# Side-chain requirements of a minibinder against LptA

The target is LptA of Escherichia coli O157:H7, a periplasmic protein that helps carry lipopolysaccharide to the outer membrane. Its site consists largely of strands, bordered by loops and short helical segments.

Target sequence: VTGDTDQPIHIESDQQSLDMQGNVVTFTGNVIVTQGTIKINADKVVVTRPGGEQGKEVIDGYGKPATFYQMQDNGKPVEGHASQMHYELAKDFVVLTGNAYLQQVDSNIKGDKITYLVKEQKMQAFSDKGKRVTTVLVPSQLQDKNNKGQTPAQKKGN

Starting sequence of the 82-residue minibinder: MSEDERELFALYRAFQRVARRAERSGEYSLEILEDFARRFEELRERLRRAGGGAERELREFTQLMAEYYLHYLLEGRRKRRQ

Co-folded model of the target and the binder:
């Protein structure tokens, strides 16, 4: 929901490891990352400040699969999974990579790589090296309305 | 209780105070954490060589240092929102 990105980040895990010279802290085993309504479940999470540069902090999650959740302002969840998740905190987006899947109420996206804009609560899909992106929309005519079926929107990855 | 175990407990209580102070002020010090982490590793190795001991406190201390470092790494993000 709005305000999620302003909330504290909490990470729970079975084990933790610090590499202060590398600007890295690693969490392993049943890892849960939360920030407001945002929730990531993973086998391993790595928090990094690349090159020690403030404002470049990232959270990388890994799992078989790792999972993502956020409650939207409309009261409906966004849910996803992938082999890897990359959260760029300063840019408020999450990239799902590796058999990526992301679902909103009446749509889903599958592909190699999906970007989710945490603040805008919107998803984009990309396919590397010419692979296709699959988008499924629930047609509004399934709700028995007078409007004729709308053509589902399809996003093409670059 | 061994002398190494007493030393570990004392170090842990001292770091708990450091962590509480940082939580109240919002200021996390890498230099302070590095000093505690070095002293912790020396004690952990001595305990391992003596056949173990204080396993719960070793885990709790590690968890607290990881939480402290997480806040250090993310400190600038919260301040930029003001």
């Amino acid at each position: 929901v709005t305000g999620d990105t302003d909330q504290p980040i909490h990470i729970e895990s079975d084990q933790q490891s610090l590499d202060m010279q590398g600007n890295v802290v690693t969490f392993t085993g049943n890892v849960i990352v939360t920030q407001g309504t945002i929730k990531i479940n993973a086998d391993k999470v790595v928090v990094t400040r690349p090159g020690g540069e403030q404002g470049k902090e990232v959270i990388d999650g890994y799992g078989k699969p790792a999972t993502f959740y956020q409650m939207q302002d409309n009261g409906k969840p966004v849910e996803g999974h992938a082999s890897q998740m990359h959260y760029e905190l300063a840019k408020d987006f999450v990239v799902l990579t590796g058999n990526a899947y992301l679902q909103q109420v009446d749509s889903n996206i599958k592909g190699d790589k999906i970007t989710y804009l945490v603040k805008e609560q919107k998803m984009q899909a990309f396919s590397d090296k010419g692979k296709r992106v699959t988008t499924v929309l629930v047609p509004s005519q399934l709700q028995d309305k007078n409007n004729k079926g709308q053509t589902p929107a399809q996003k093409k990855g670059n | 209780m061994s002398e190494d175990e007493r030393e570990l407990f004392a170090l842990y209580r001292a770091f708990q105070r450091v962590a509480r102070r940082a939580e109240r002020s919002g200021e996390y010090s890498l230099e302070i954490l590095e000093d505690f982490a070095r002293r912790f590793e020396e004690l952990r190795e001595r305990l391992r060589r003596a056949g173990g001991g204080a396993e719960r406190e070793l885990r709790e201390f590690t968890q607290l240092m990881a939480e402290y470092y997480l806040h250090y790494l993310l400190e600038g993000r919260r301040k930029r929102r003001q």

All structures and outcomes here come from prediction, and none reflects a measured affinity. Each step edits the parent, meaning the best design up to that point. Edited positions always belong to the binder, and target residues are identified as such.

1. A66L enlarges an alanine in helix 3 that rests against target Q16 and F27. The predicted grip of this variant on the target loosens sharply, and the starting design remains the parent. The variant cannot be placed reliably on LptA, so its contacts are unknown, but the likely explanation is that leucine does not fit where the helix lies so close to the strands.

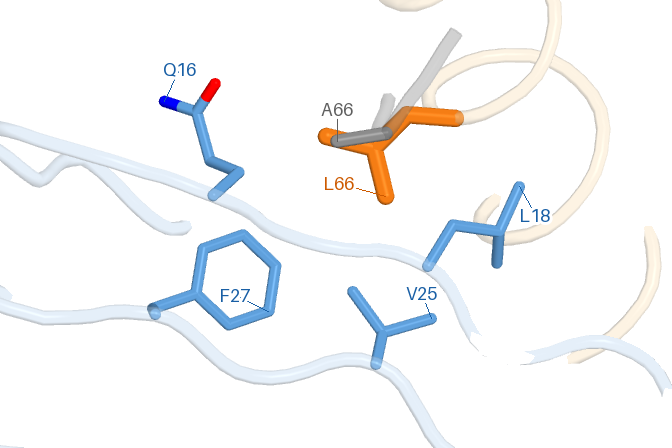
A66L is shown with target Q16, L18, V25 and F27, with the old side chain gray, the new one orange and target residues blue. Only one of the repeated predictions is pictured each time, with dashes for its possible hydrogen bonds; the text follows the consensus of the predictions, so the two can differ.

2. R77Y replaces a helix 3 arginine that hydrogen-bonds to the backbone of target T5 and L89, lies against the latter and forms a salt bridge with target D92. Judged against the parent, the edit confers improved predicted binding and is carried forward. Tyrosine keeps the bond to target T5, adds one to target Q35 and contacts target I9 and L89. This partly hydrophobic patch may suit an uncharged residue well enough to outweigh the lost salt bridge.

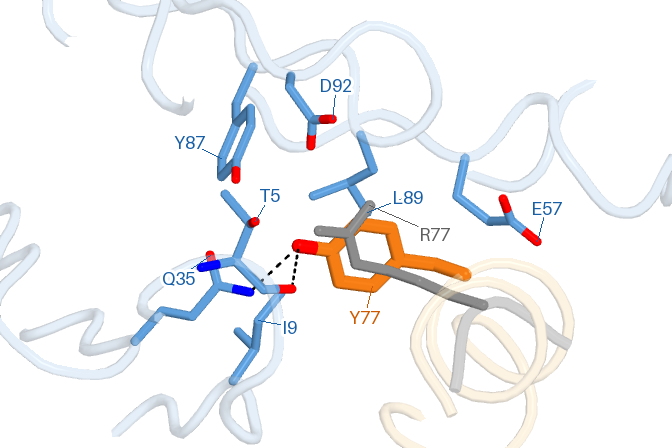
R77Y is shown with target T5, I9, Q35, L89 and D92.

3. A37V, L70A and H71N are made together. In helix 2, A37 only grazes target M20; in helix 3, L70 contacts target I11, F27 and V47, and H71 scarcely reaches target I9. Their predicted effect on binding is to strengthen it slightly, and all three are kept. V37 now meets target M20, A70 retains target F27 and V47, and N71 lies against target I9 and hydrogen-bonds to its backbone. Binder E23 and E67 also gain hydrogen bonds to target H10. The new interactions may offset some lost hydrophobic contact, but no single edit can be credited.

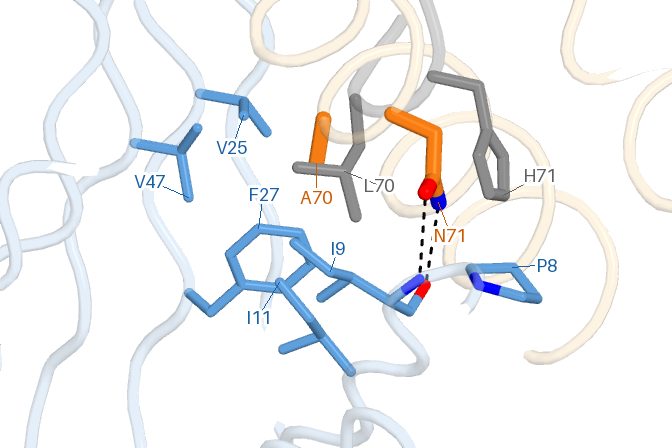
L70A and H71N are shown with target I9, I11, F27 and V47.

4. G76P alters a helix 3 glycine in marginal contact with target R49, Q54 and E57. The modelled grip neither tightens nor loosens appreciably, and the parent stands. Proline settles against target R49 and Q54 while binder L73 loses its packing with target R49, so the changes may cancel.

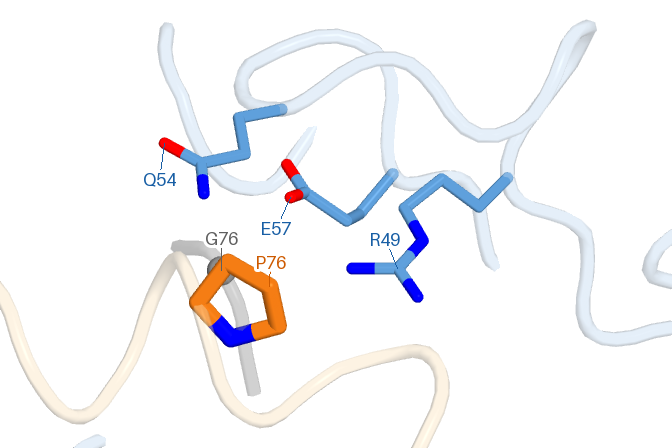
G76P is shown with target R49, Q54 and E57.

5. G76P is now paired with Y77A. In the parent, G76 skims target R49, Q54 and E57, and Y77 lies against target T5, L89 and A90. The pair confers improved computed binding, and this variant becomes the parent. P76 again contacts target R49 and Q54, while A77 sits against target E57 and L89. Since proline alone makes little difference, the gain points to Y77A, at least alongside P76. A small side chain may let this end of the helix seat more comfortably.

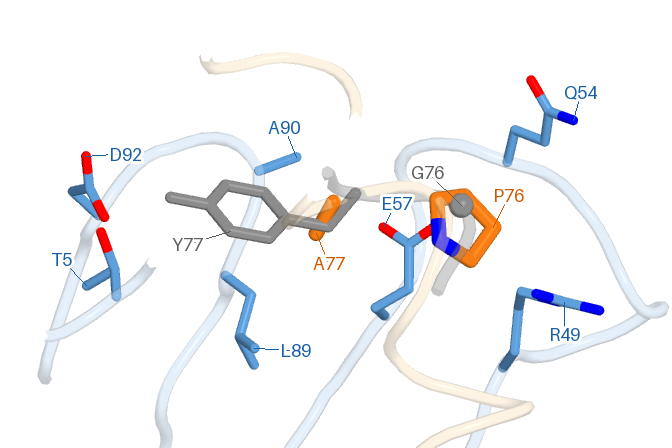
G76P and Y77A are shown with target R49, Q54, E57 and L89.

6. E23I, E34R and D35S remove acidic side chains from helices 1 and 2. E23 touches target P8 and hydrogen-bonds to target H10, E34 contacts target M20, and D35 has no consistent partner. What the edits do to predicted binding is leave it much as it is, and they are not kept. I23 retains target P8 but loses the hydrogen bond, R34 still meets target M20, and S35 stays out of contact. The lost bond therefore appears dispensable.

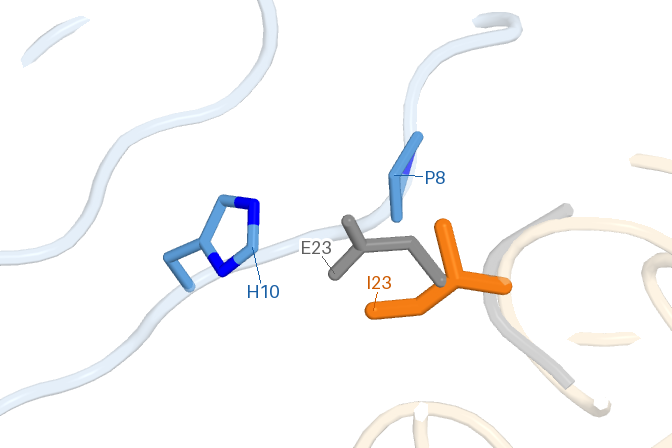
E23I is shown with target P8 and H10.

7. A14R, E34K and A54G fall in helix 1, helix 2 and a loop, and of the original residues only E34 steadily touches the target, at M20. The expected grip is essentially unchanged, so the parent stays. R14 and G54 remain away from the interface, and K34 preserves the contact, probably because lysine, like glutamate and arginine, offers methionine an aliphatic stem.

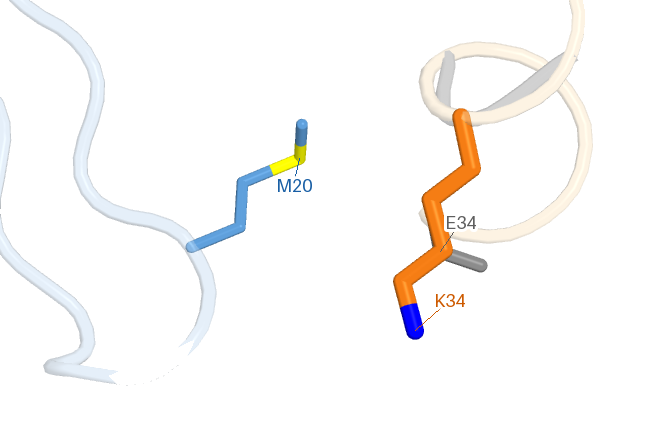
E34K is shown with target M20.

8. L30Y, E42R and T62R change two helix 2 residues without stable target contacts and a helix 3 threonine that brushes target Q16. Judged against the parent, they confer no clear change in predicted binding and are set aside. Y30 contacts target M20 and hydrogen-bonds to its backbone, R62 leans on target Q16, and R42 finds no partner. Binder E34 and Y69 lose contact with target M20 and L18 respectively, which suggests an exchange of contacts with no net gain.

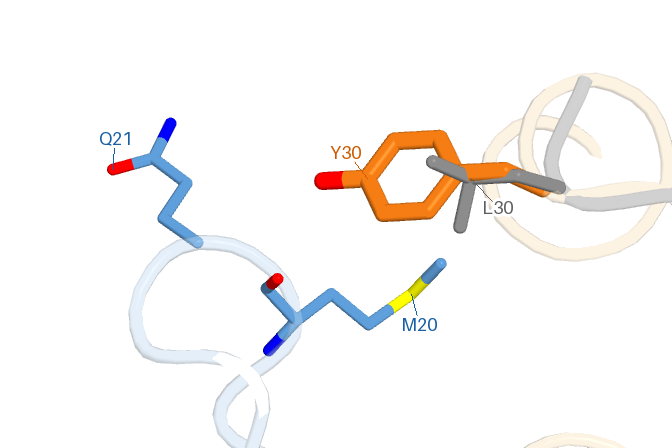
L30Y is shown with target M20 and Q21.

9. E34R and T62N alter the glutamate lying against target M20 and the threonine just within reach of target Q16. They leave computed binding about where it was, and neither is retained. R34 maintains its contact, and N62 hydrogen-bonds to the backbone and side chain of target Q16. Such bonds may only repay the cost of displacing water.

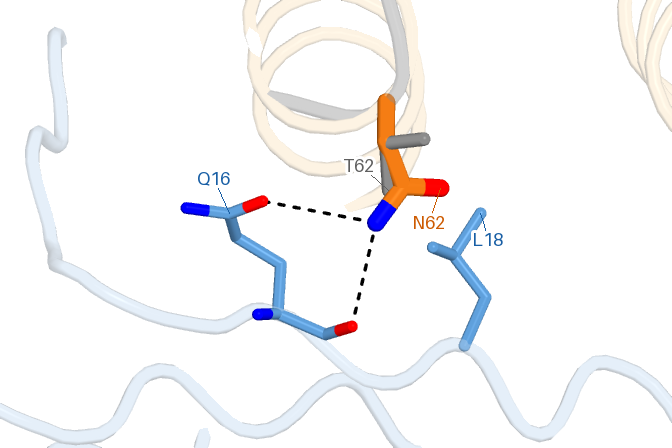
T62N is shown with target Q16 and L18.

10. L73R and P76F both lie in helix 3. L73 contacts target N23, V24, V47 and R49, with a backbone hydrogen bond to the last, and P76 touches target R49 and Q54. The predicted grip loosens greatly, and the parent is kept. R73 hydrogen-bonds to target N23 and forms a salt bridge with target E57, but leaves the valines and approaches the positive charge of target R49. F76 touches only target Q54. Lost hydrophobic packing and charge repulsion are plausible causes, although the bulk of phenylalanine may contribute.

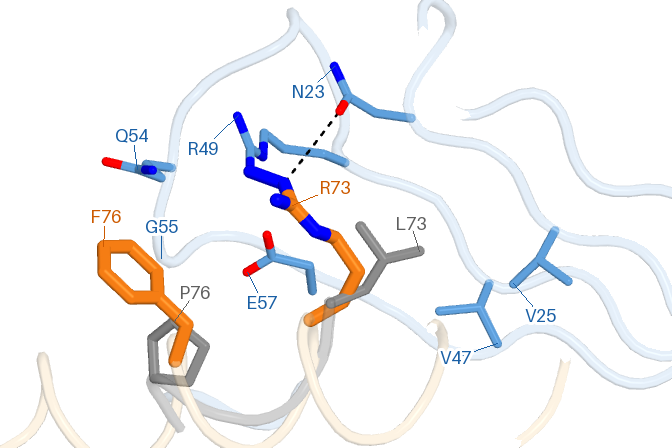
L73R and P76F are shown with target N23, V47, R49, Q54 and E57.

11. R78T shortens an arginine late in helix 3 that rests on target D6. Relative to the parent, it confers diminished predicted binding and is dropped. Threonine makes only glancing contact with target T5, D6 and Q35. Arginine probably supplies the necessary reach, and perhaps a favorable charge near the aspartate.

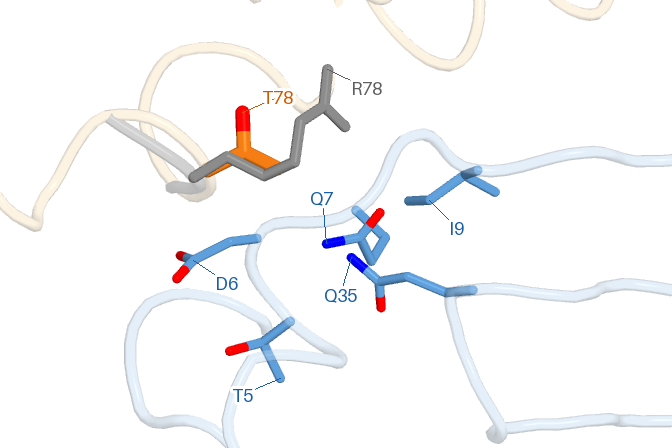
R78T is shown with target T5, D6 and Q35.

12. E67L and R80Y are combined in helix 3. E67 lies against target H10 and hydrogen-bonds to it and to the backbone of target I11, whereas R80 hardly reaches target G55 and A90. The edits leave modelled binding roughly as it is, and the parent stands. L67 trades the hydrogen bonds for packing against the same residues. Y80 contacts target Q54, G55 and A90 and bonds to the backbone of the first. Gains at one position may balance losses at the other.

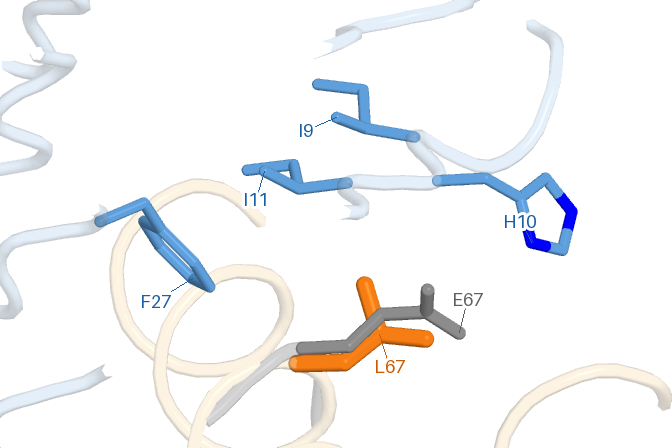
E67L is shown with target I9, H10, I11 and F27.

13. P76G and A77E replace the proline against target R49 and Q54 and the alanine against target E57 and L89. The computed grip loosens slightly, so the edits are not adopted. G76 makes a backbone hydrogen bond to target Q54 and E77 a salt bridge with target K119, but the earlier packing disappears. As in step 2, a salt bridge from position 77 seems less useful than an uncharged contact, though the two edits cannot be separated here.

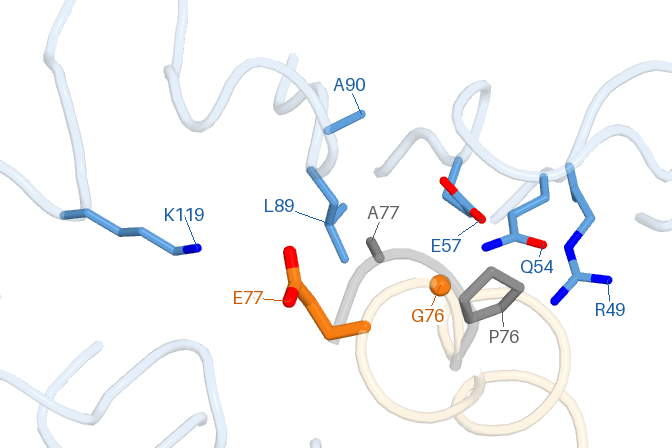
P76G and A77E are shown with target R49, Q54, E57, L89 and K119.

14. E34K, A50S and T62R change the glutamate against target M20, a helix 2 alanine outside the interface and the threonine grazing target Q16. Judged against the parent, they confer no appreciable change in expected binding and are not carried forward. K34 keeps its contact, S50 makes no lasting one, and R62 hydrogen-bonds to the backbone of target Q16. Positions 34 and 62 again appear tolerant.

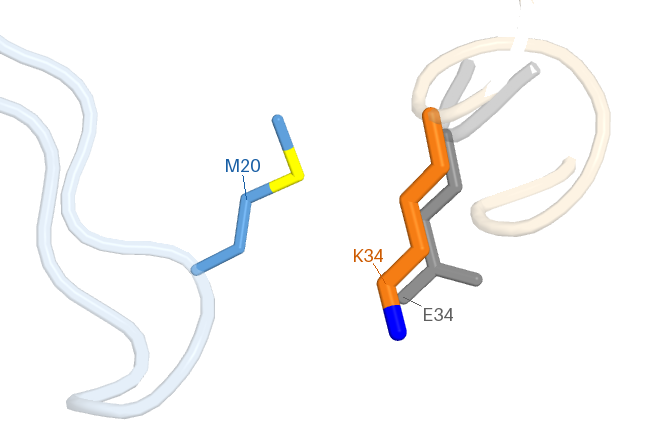
E34K is shown beside target M20.

15. Y72D substitutes aspartate for a helix 3 tyrosine that only brushes target R49. What it does to predicted binding is leave it nearly unaltered, and the parent remains. D72 is just as marginal and forms no salt bridge, presumably because it is poorly placed to engage the arginine.

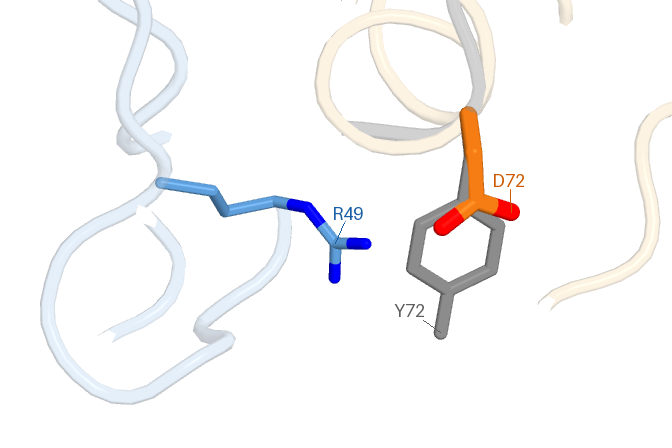
Y72D is shown with target R49.

16. A66Y, E67L and P76Y are made together. A66 sits against target Q16, L18 and F27, E67 hydrogen-bonds to target H10 and I11, and P76 contacts target R49 and Q54. The modelled grip loosens markedly, and the variant is discarded. Y66 spreads over target Q16, S17, L18 and V25 but loses target F27, L67 packs without hydrogen bonds, and Y76 keeps only target Q54. E67L is tolerated in step 12, so the tyrosines are the likelier cause. Crowding at position 66 would agree with step 1, but an aromatic residue at 76 also accompanies the loss in step 10.

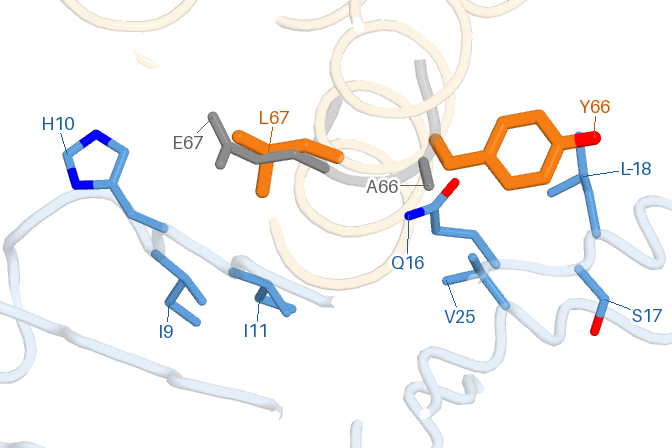
A66Y and E67L are shown with target H10, I11, Q16, S17, L18 and V25.

17. Q63L replaces a helix 3 glutamine that contacts target Q16 and makes a backbone hydrogen bond to it. Against the parent, it confers no evident change in predicted binding and is not kept. Leucine preserves both interactions and reaches target E12 and F27. Binder E67 loses its bond to target H10 and binder R78 its contact with target D6, which may offset the added packing.

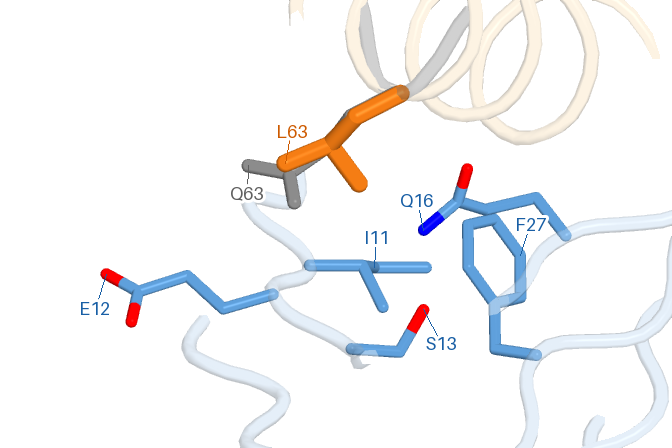
Q63L is shown with target E12, Q16 and F27.

The best design overall is the variant from step 5, which carries A37V, L70A, H71N, G76P and R77A relative to the start. It is predicted to bind far better than the starting design, and its interface is modelled with confidence.

Final sequence: MSEDERELFALYRAFQRVARRAERSGEYSLEILEDFVRRFEELRERLRRAGGGAERELREFTQLMAEYYANYLLEPARKRRQ

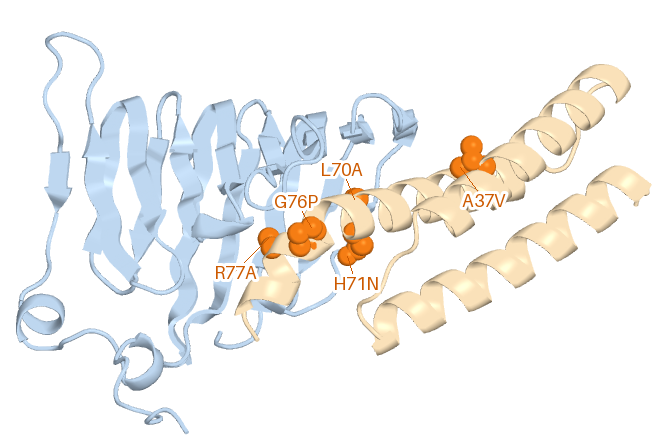
The final complex is shown with the target pale blue, the binder pale orange and the side chains that differ from the start as orange spheres.

The predictions favor an interface carried by binder helix 3, with small side chains where it lies closest to LptA: A66 and A70 over target F27, and A77 against target E57 and L89. Larger hydrophobic residues accompany them, with binder Y69 on target L18, M20 and V25, binder L73 on target V24 and V47, and binder L74 on target I9, I59 and L89, although positions 69 and 74 are never varied. Binder N71 offers a hydrogen bond to the target backbone, and the long side chain of binder R78 reaches target D6. From helix 2, L33, E34 and V37 cover target M20, and position 34 accepts long side chains of either charge.

Extra contacts from binder positions 30, 62, 63 and 80 bring no clear predicted gain in the variants examined. The predictions argue most directly against enlarging binder A66 or shortening R78. With less certainty, because the evidence comes largely from combined edits, they also disfavor arginine at 73, an aromatic ring at 76 and a charged side chain at 77.